User: The target is a plasmid stabilization system protein from Bacteria candidate phyla.

Target sequence: MKIVESHKFRKSFNSLDISVKRKTQKQFNLFLQNVFHPSLNTEKLEPKNKNIWSFRIDKNFRVIFTFTDKEKIYILDIGPHNIYKKIK

Starting binder: QKKEKEEEEAKEKAAEELLEAIEKIAKKLKKSKLSKKAKMKILLSAFFDLYFYLQIYYNIQPSDLEKAYKKYKKKYPPKELEKLIEELED

Predicted complex (target, then binder):
Amino acid sequence: MKIVESHKFRKSFNSLDISVKRKTQKQFNLFLQNVFHPSLNTEKLEPKNKNIWSFRIDKNFRVIFTFTDKEKIYILDIGPHNIYKKIK
Amino acid sequence: QKKEKEEEEAKEKAAEELLEAIEKIAKKLKKSKLSKKAKMKILLSAFFDLYFYLQIYYNIQPSDLEKAYKKYKKKYPPKELEKLIEELED
Repeated sequence: MKIVESHKFRKSFNSLDISVKRKTQKQFNLFLQNVFHPSLNTEKLEPKNKNIWSFRIDKNFRVIFTFTDKEKIYILDIGPHNIYKKIK
Repeated sequence: QKKEKEEEEAKEKAAEELLEAIEKIAKKLKKSKLSKKAKMKILLSAFFDLYFYLQIYYNIQPSDLEKAYKKYKKKYPPKELEKLIEELED
């Protein structure tokens, strides 16, 4: 599995509070082992045809990503629960 | 086997480079007039930014970083980092 981060994700991550950065690192450790690890609550977002997914950092923060070419993941952003309403 | 060895060496090298970068930051923070709270915030933020990069691109696990730290400490004692941590924990 190959992962690439967007510039937007990098900027968003670098601006997070330290506690959220730490939780994000822990959750990414699980994600890298298994994209569908139960603790992540990974889900495909509406509309389903855009192939946009999210996983949970904590009750307030989510990471959004997409599957690109086979076995490749593109990390789109991290932010509050409502960030995927901004994706079109 | 050859690719696995090369990948493990790359992980080790990347982890060592992270530790070198953190030591340089600790050295600059030691000389600064910032509060203990501000120094800790900068140090931890830099660590997570750097470690996260390694996690994504090198698949570095906590155990890899722990192993690299033990080797790095033995070869290049991180005196500035350790001293700063002691100051901040007080």

Advisor: All structures and binding outcomes here come from computational prediction, not from laboratory measurement.

User: The first step is P62I in the binder's third helix. Pro62 has no assignable contacts, as the starting binder has no reliable placement. Is the variant predicted to bind more strongly or more weakly?

Advisor: Neither, it is about on par. Ile62 finds no consistent target contact, so the starting design stays as the reference, the best so far.

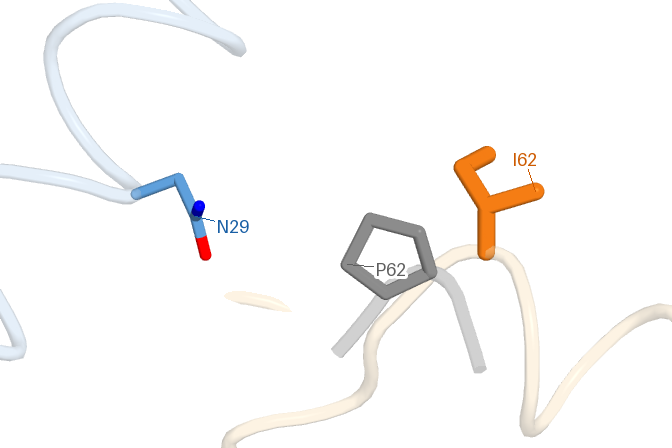
P62I near target Asn29, with the old side chain gray, the new one orange and target residues blue. Throughout, dashed lines are the polar contacts of just the one model drawn; the discussion ignores those that don't recur across predictions.

User: Next come Y51F in the second helix and N59L in the following loop, where the old contacts are likewise unknown. How does predicted binding change?

Advisor: It improves, and both replacements enter the reference. Phe51 rests against target Gln25, while Leu59 grazes target Met1, Ile3 and Leu32. Shedding polar groups may help these surfaces come together, but neither replacement can take the credit alone.

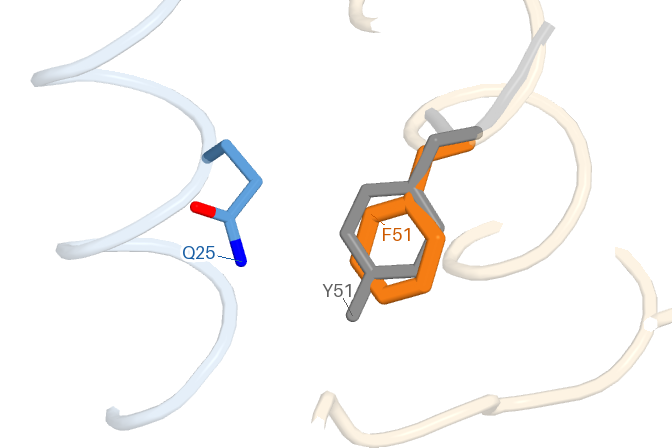
Y51F with target Gln25.

User: Binder Tyr53, in the second helix, lies against target Arg10. Would Y53I be expected to outcompete the reference?

Advisor: No, it would plausibly lose. Ile53 still touches Arg10, so the contacts alone don't explain why. A flat aromatic ring may suit arginine's charged end better than a branched side chain does.

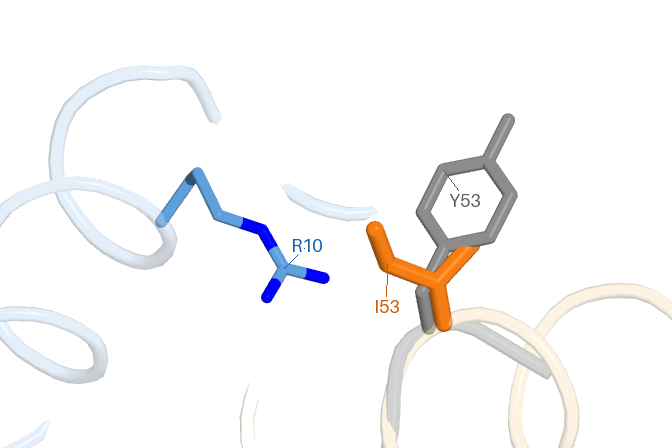
Y53I with target Arg10.

User: Binder Phe51 touches target Gln25, and its neighbor Phe52 sits among target Phe9, Phe13, Thr24 and Phe28. Is predicted binding stronger or weaker with F51Y and F52Y?

Advisor: Much weaker, and the binder loses its reliable placement. Each replacement adds a hydroxyl, which is costly to bury without a hydrogen-bond partner. That seems especially awkward among the target's phenylalanines, though either replacement could be responsible.

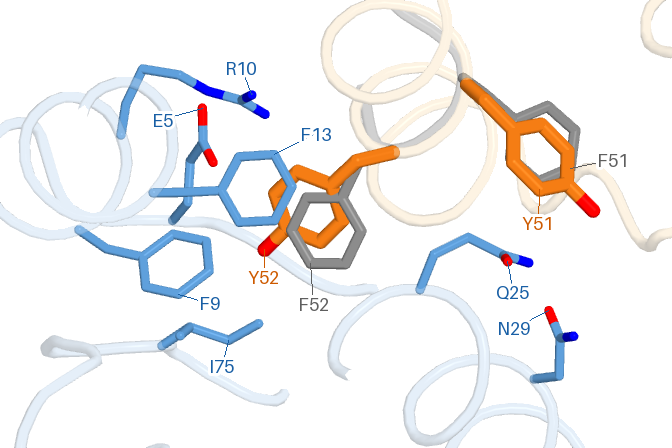
F51Y and F52Y, laid onto the earlier design's pose, with target Glu5, Phe9, Arg10, Phe13, Gln25, Asn29 and Ile75.

User: Earlier in that helix, binder Leu44 meets target Ile18. What does L44F do to modelled binding?

Advisor: It erodes it badly, leaving no trustworthy arrangement of the two chains. Both side chains are hydrophobic, so the likely trouble is shape: a rigid ring may not fit where leucine does.

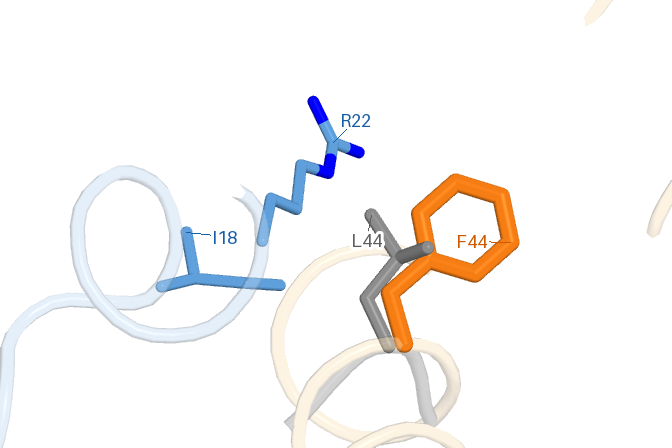
L44F with target Ile18 and Arg22.

User: Binder Ile56, also in the second helix, contacts target Ile3, Glu5 and Phe28. Would I56A beat the reference in the predictions?

Advisor: No, it would plausibly lose by a wide margin. The binder no longer settles in a dependable position. Alanine is probably too short to fill the space between the target's strand and helix.

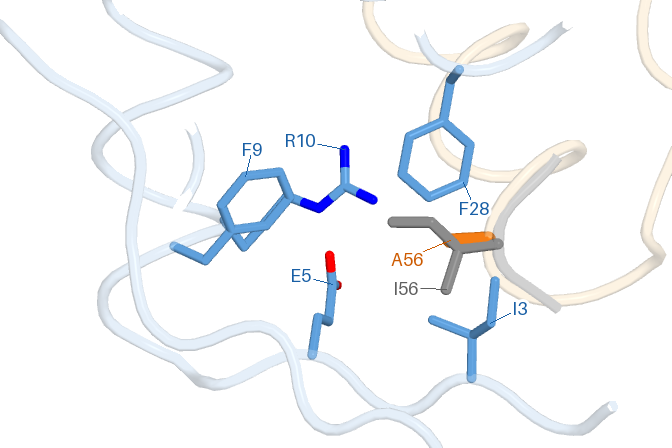
I56A, laid onto the earlier design's pose, with target Ile3, Glu5, Phe9, Arg10 and Phe28.

User: Binder Gln61, in the loop, brushes target Asn29 and Leu32, and Pro62 leans on that same Asn29. Do Q61I and P62L make a stronger or weaker predicted binder?

Advisor: A far weaker one, with no clear docking position. Losing glutamine's polar group or proline's backbone restraint could unsettle this turn. The neutral P62I result says little here, since that binder was not reliably placed to begin with.

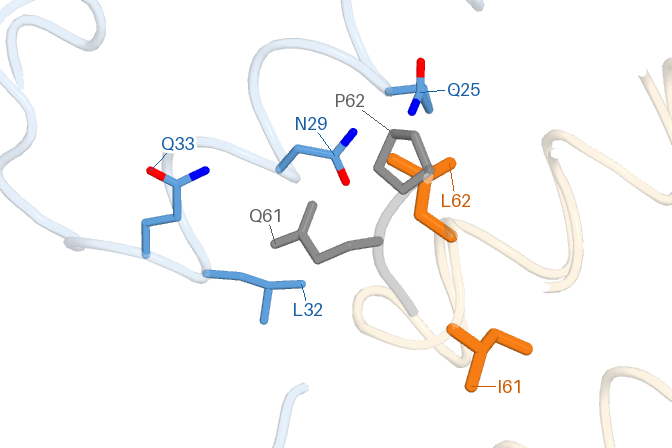
Q61I and P62L with target Gln25, Asn29, Leu32 and Gln33.

User: In the binder's fourth helix, Glu87 forms a salt bridge with target Arg22. How does E87L affect computed binding?

Advisor: It leaves it about as is, and the reference stands. Leu87 lies against Arg22 and makes a hydrogen bond to it involving the backbone, while binder Leu59 settles onto target Met1. These contacts may offset the lost charge pair.

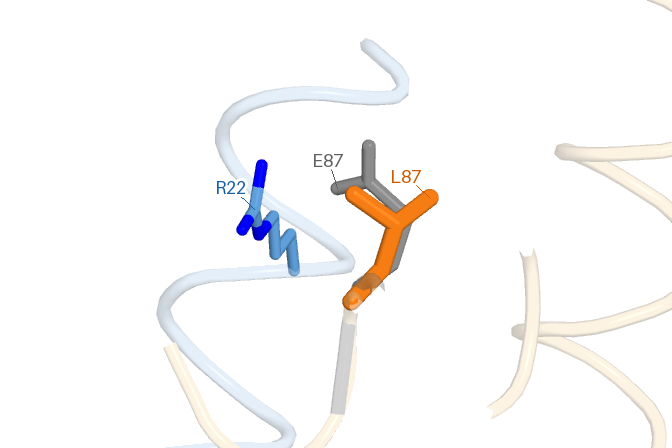
E87L with target Arg22.

User: Binder Gln55, in the second helix, touches target Phe28 and hydrogen-bonds to target Asn29, while Glu87 has its salt bridge. Would Q55D with E87F be expected to win out over the reference?

Advisor: No, it would plausibly fall far behind, and its placement becomes uncertain. Aspartate is shorter than glutamine and brings a charge near Phe28, which may be the problem. Binder position 87 tolerates leucine, but that does not clear the bulkier phenylalanine.

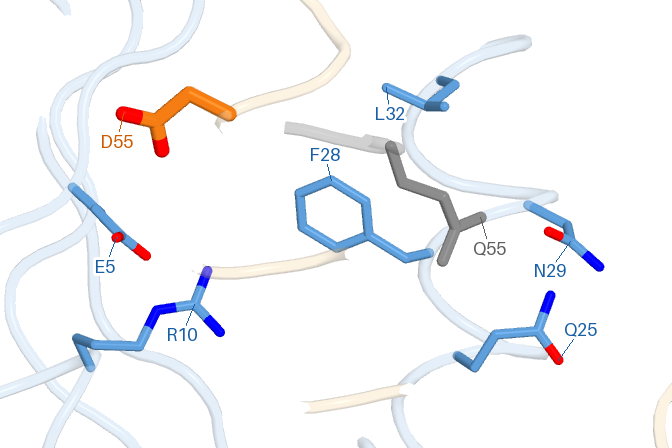
Q55D, laid onto the earlier design's pose, with target Glu5, Arg10, Gln25, Phe28, Asn29 and Leu32.

User: Back to binder Ile56, against target Ile3, Glu5 and Phe28. Is I56L stronger or weaker in the predictions?

Advisor: Neither, it is roughly level, so Ile56 stays. Leu56 keeps only Phe28. Binder Leu59 gains contact with target Leu32, and binder Gln55 loses its hydrogen bond to target Asn29. Taken with the alanine result, this suggests that hydrophobic bulk matters more here than exact branching.

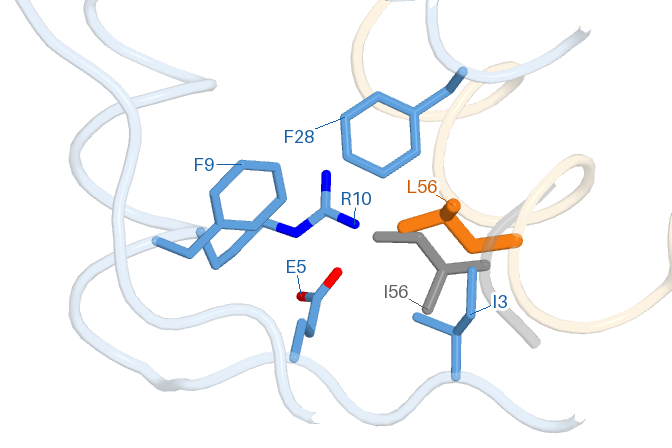
I56L with target Ile3, Glu5, Phe9, Arg10 and Phe28.

User: Binder Phe48, in the second helix, spans target Ile18, Lys21, Arg22 and Gln25. What does F48L do to predicted binding?

Advisor: It boosts it, and Leu48 joins the reference. Leucine touches just Lys21 and Arg22, so a wider reach is not necessarily better. The smaller side chain may nestle more comfortably against the hydrocarbon stems of those residues.

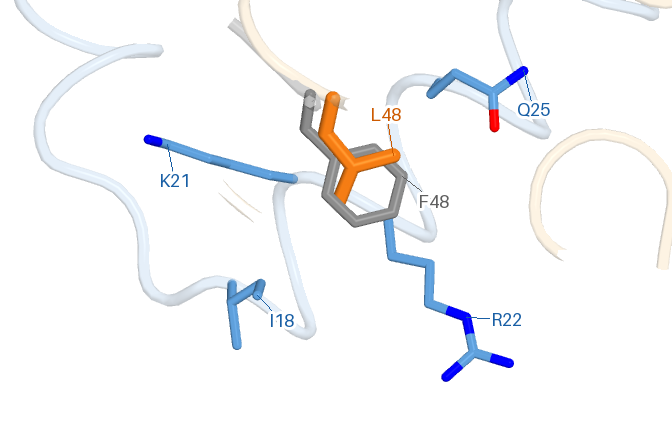
F48L with target Ile18, Lys21, Arg22 and Gln25.

User: Binder Gln55 now hydrogen-bonds to target Asn29 and the backbone of target Gln25, and touches target Leu32. Would Q55M be expected to outcompete the reference?

Advisor: No, it would plausibly lose. Met55 lies against target Gln25, Phe28 and Leu32 but cannot reproduce the amide's hydrogen bonds, and binder Tyr57 loses its bond to target Glu5. The added nonpolar contact apparently fails to compensate.

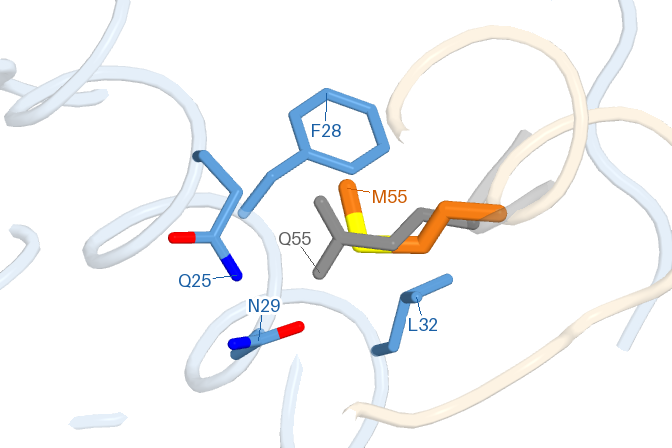
Q55M with target Gln25, Phe28, Asn29 and Leu32.

User: Binder Phe52 sits among target Phe9, Phe13, Thr24 and Phe28. Does F52L make a stronger or weaker modelled binder?

Advisor: A much stronger one, which becomes the reference. Leu52 keeps the phenylalanine contacts and lets go of Thr24. Binder Asp49 gains a hydrogen bond involving the backbone with target Arg10, binder Tyr53 rests on that arginine, and binder Ile56 reaches target Val4, although binder Tyr57 loses its bond to target Glu5. Leucine probably lets the helix seat better in this aromatic patch.

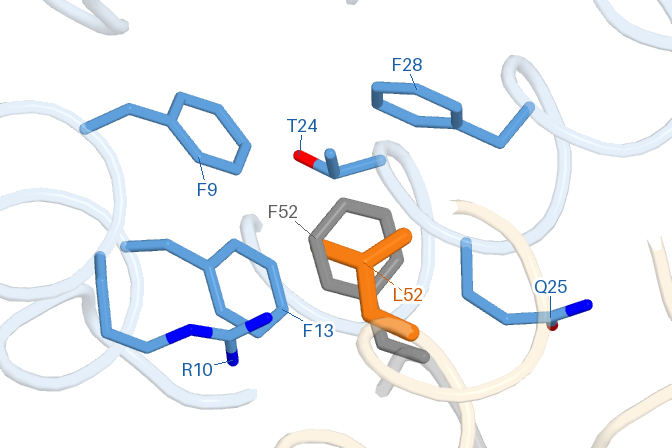
F52L with target Phe9, Arg10, Phe13, Thr24, Gln25 and Phe28.

User: Binder Leu48 touches target Lys21, Arg22 and Gln25. Next to it, Asp49 has that bond to Arg10 and a salt bridge with Lys21. How do L48F and D49Y change predicted binding?

Advisor: They erode it sharply. Phe48 contacts target Ile18, Lys21 and Arg22, while Tyr49 hydrogen-bonds to target Glu5 and lies on target Arg10 and Phe13. The salt bridge disappears, as do the links from binder Lys41, Tyr53 and Gln55 to target Ile18, Arg10 and Asn29, respectively. The rings may crowd the interface. Phe48 fared worse than leucine earlier, but the blame here cannot be divided.

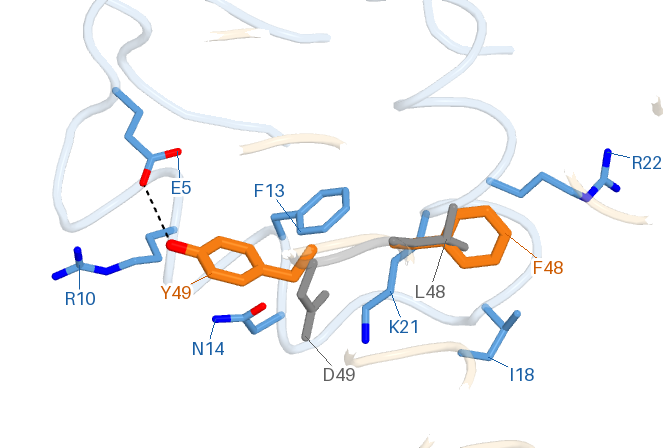
L48F and D49Y with target Glu5, Arg10, Phe13, Asn14, Ile18, Lys21 and Arg22.

User: With Leu52 in place, binder Gln55 still bonds to target Gln25 and Asn29 and touches target Leu32. Would Q55M be predicted to overtake this reference?

Advisor: No, it would plausibly lose again. Met55 touches target Phe28, Asn29 and Leu32 without hydrogen bonding. Binder Leu59 also leaves target Met1, binder Gln61 loses its bond to the Asn29 backbone, and binder Glu87 loses its salt bridge. Glutamine's bonds may help align the wider interface.

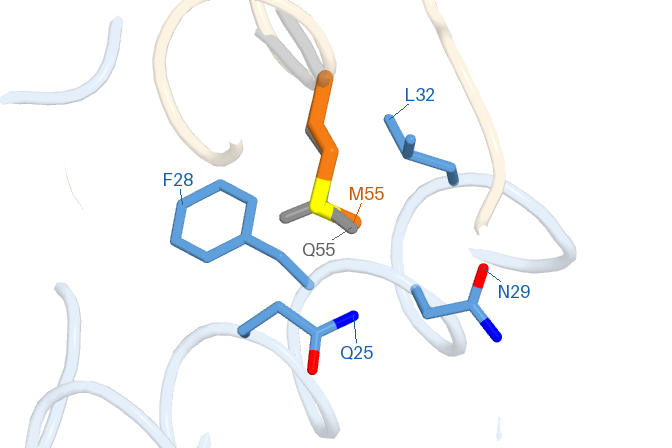
Q55M with target Gln25, Phe28, Asn29 and Leu32.

User: Binder Tyr53 rests on target Arg10. Is Y53E expected to be stronger or weaker?

Advisor: Far weaker. Glu53 touches target Ser6 instead of pairing with the arginine. Binder Leu59 loses target Met1, and binder Glu87 loses a backbone hydrogen bond with target Lys26. As with isoleucine, the missing ring is a likely cause, and an opposite charge is no substitute.

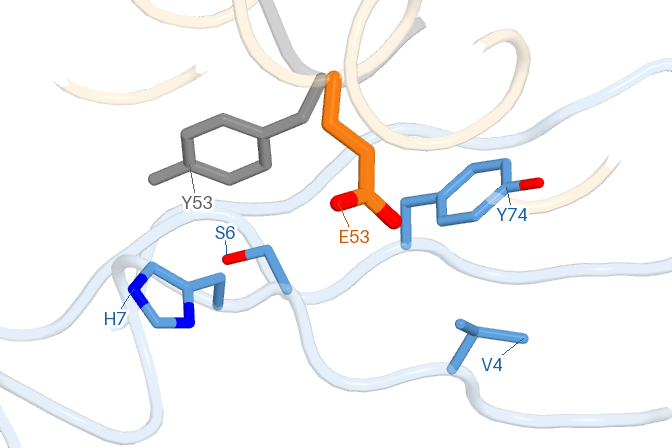
Y53E, with the old binder laid onto the new pose, alongside target Val4, Ser6, His7 and Tyr74.

User: Binder Glu9, in the first helix, has no consistent target contact, and Ile60, in the loop, skims target Leu32. What do E9K and I60V do to computed binding?

Advisor: They weaken it. Neither new residue steadily touches the target. Binder Gln55 gains contact with target Gln25, but binder Tyr53, Ile56 and Leu59 lose target Arg10, Phe9 and Met1, respectively. The effect may be indirect, and the contacts do not show which replacement causes it.

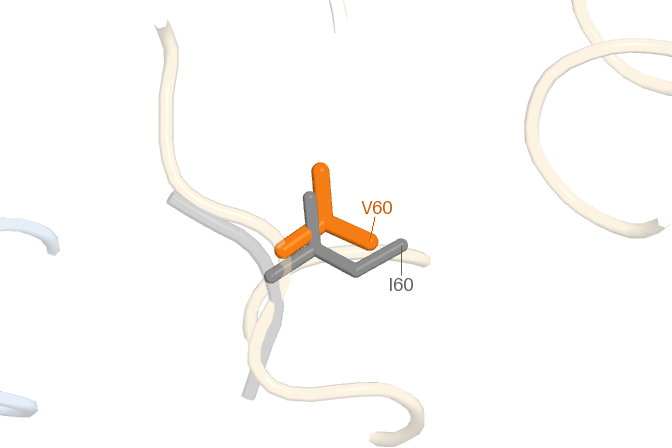
I60V, with no target residue close enough to be drawn.

User: Which design is best overall, and what does this target want from a binder?

Advisor: The best carries F48L, Y51F, F52L and N59L. It has a confidently modelled interface and is predicted to bind far better than the start.

Final binder: QKKEKEEEEAKEKAAEELLEAIEKIAKKLKKSKLSKKAKMKILLSAFLDLFLYLQIYYLIQPSDLEKAYKKYKKKYPPKELEKLIEELED

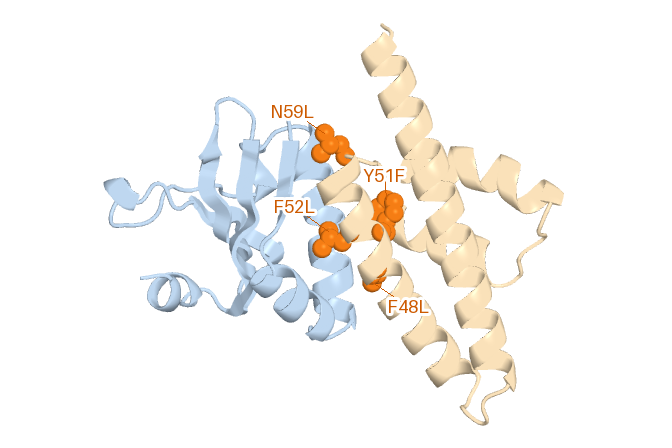
The final complex, with the target pale blue, the binder pale orange and side chains that differ from the start as orange spheres.

The predictions favor an interface carried by the binder's second helix, with medium-sized hydrophobic side chains along it. That means leucine at 44 against target Ile18, at 48 against target Lys21, Arg22 and Gln25, and at 52 among target Phe9, Phe13 and Phe28. Binder position 56 takes isoleucine or leucine. Binder Phe51 on target Gln25 and Leu59 on target Met1 and Ile3 are supported only as a pair.

They also favor tyrosine at binder position 53 against target Arg10, and glutamine at 55 to hydrogen-bond with target Gln25 and Asn29. Binder Asp49, paired with target Lys21, and the Gln61 and Pro62 turn beside target Asn29 seem worth keeping, though the evidence comes from combined replacements. The salt bridge from binder Glu87 to target Arg22 appears negotiable.

In the binder, the predictions argue against phenylalanine at 44, 48 or 52, alanine at 56, isoleucine or glutamate at 53, methionine at 55, and tyrosines at 51 and 52 together.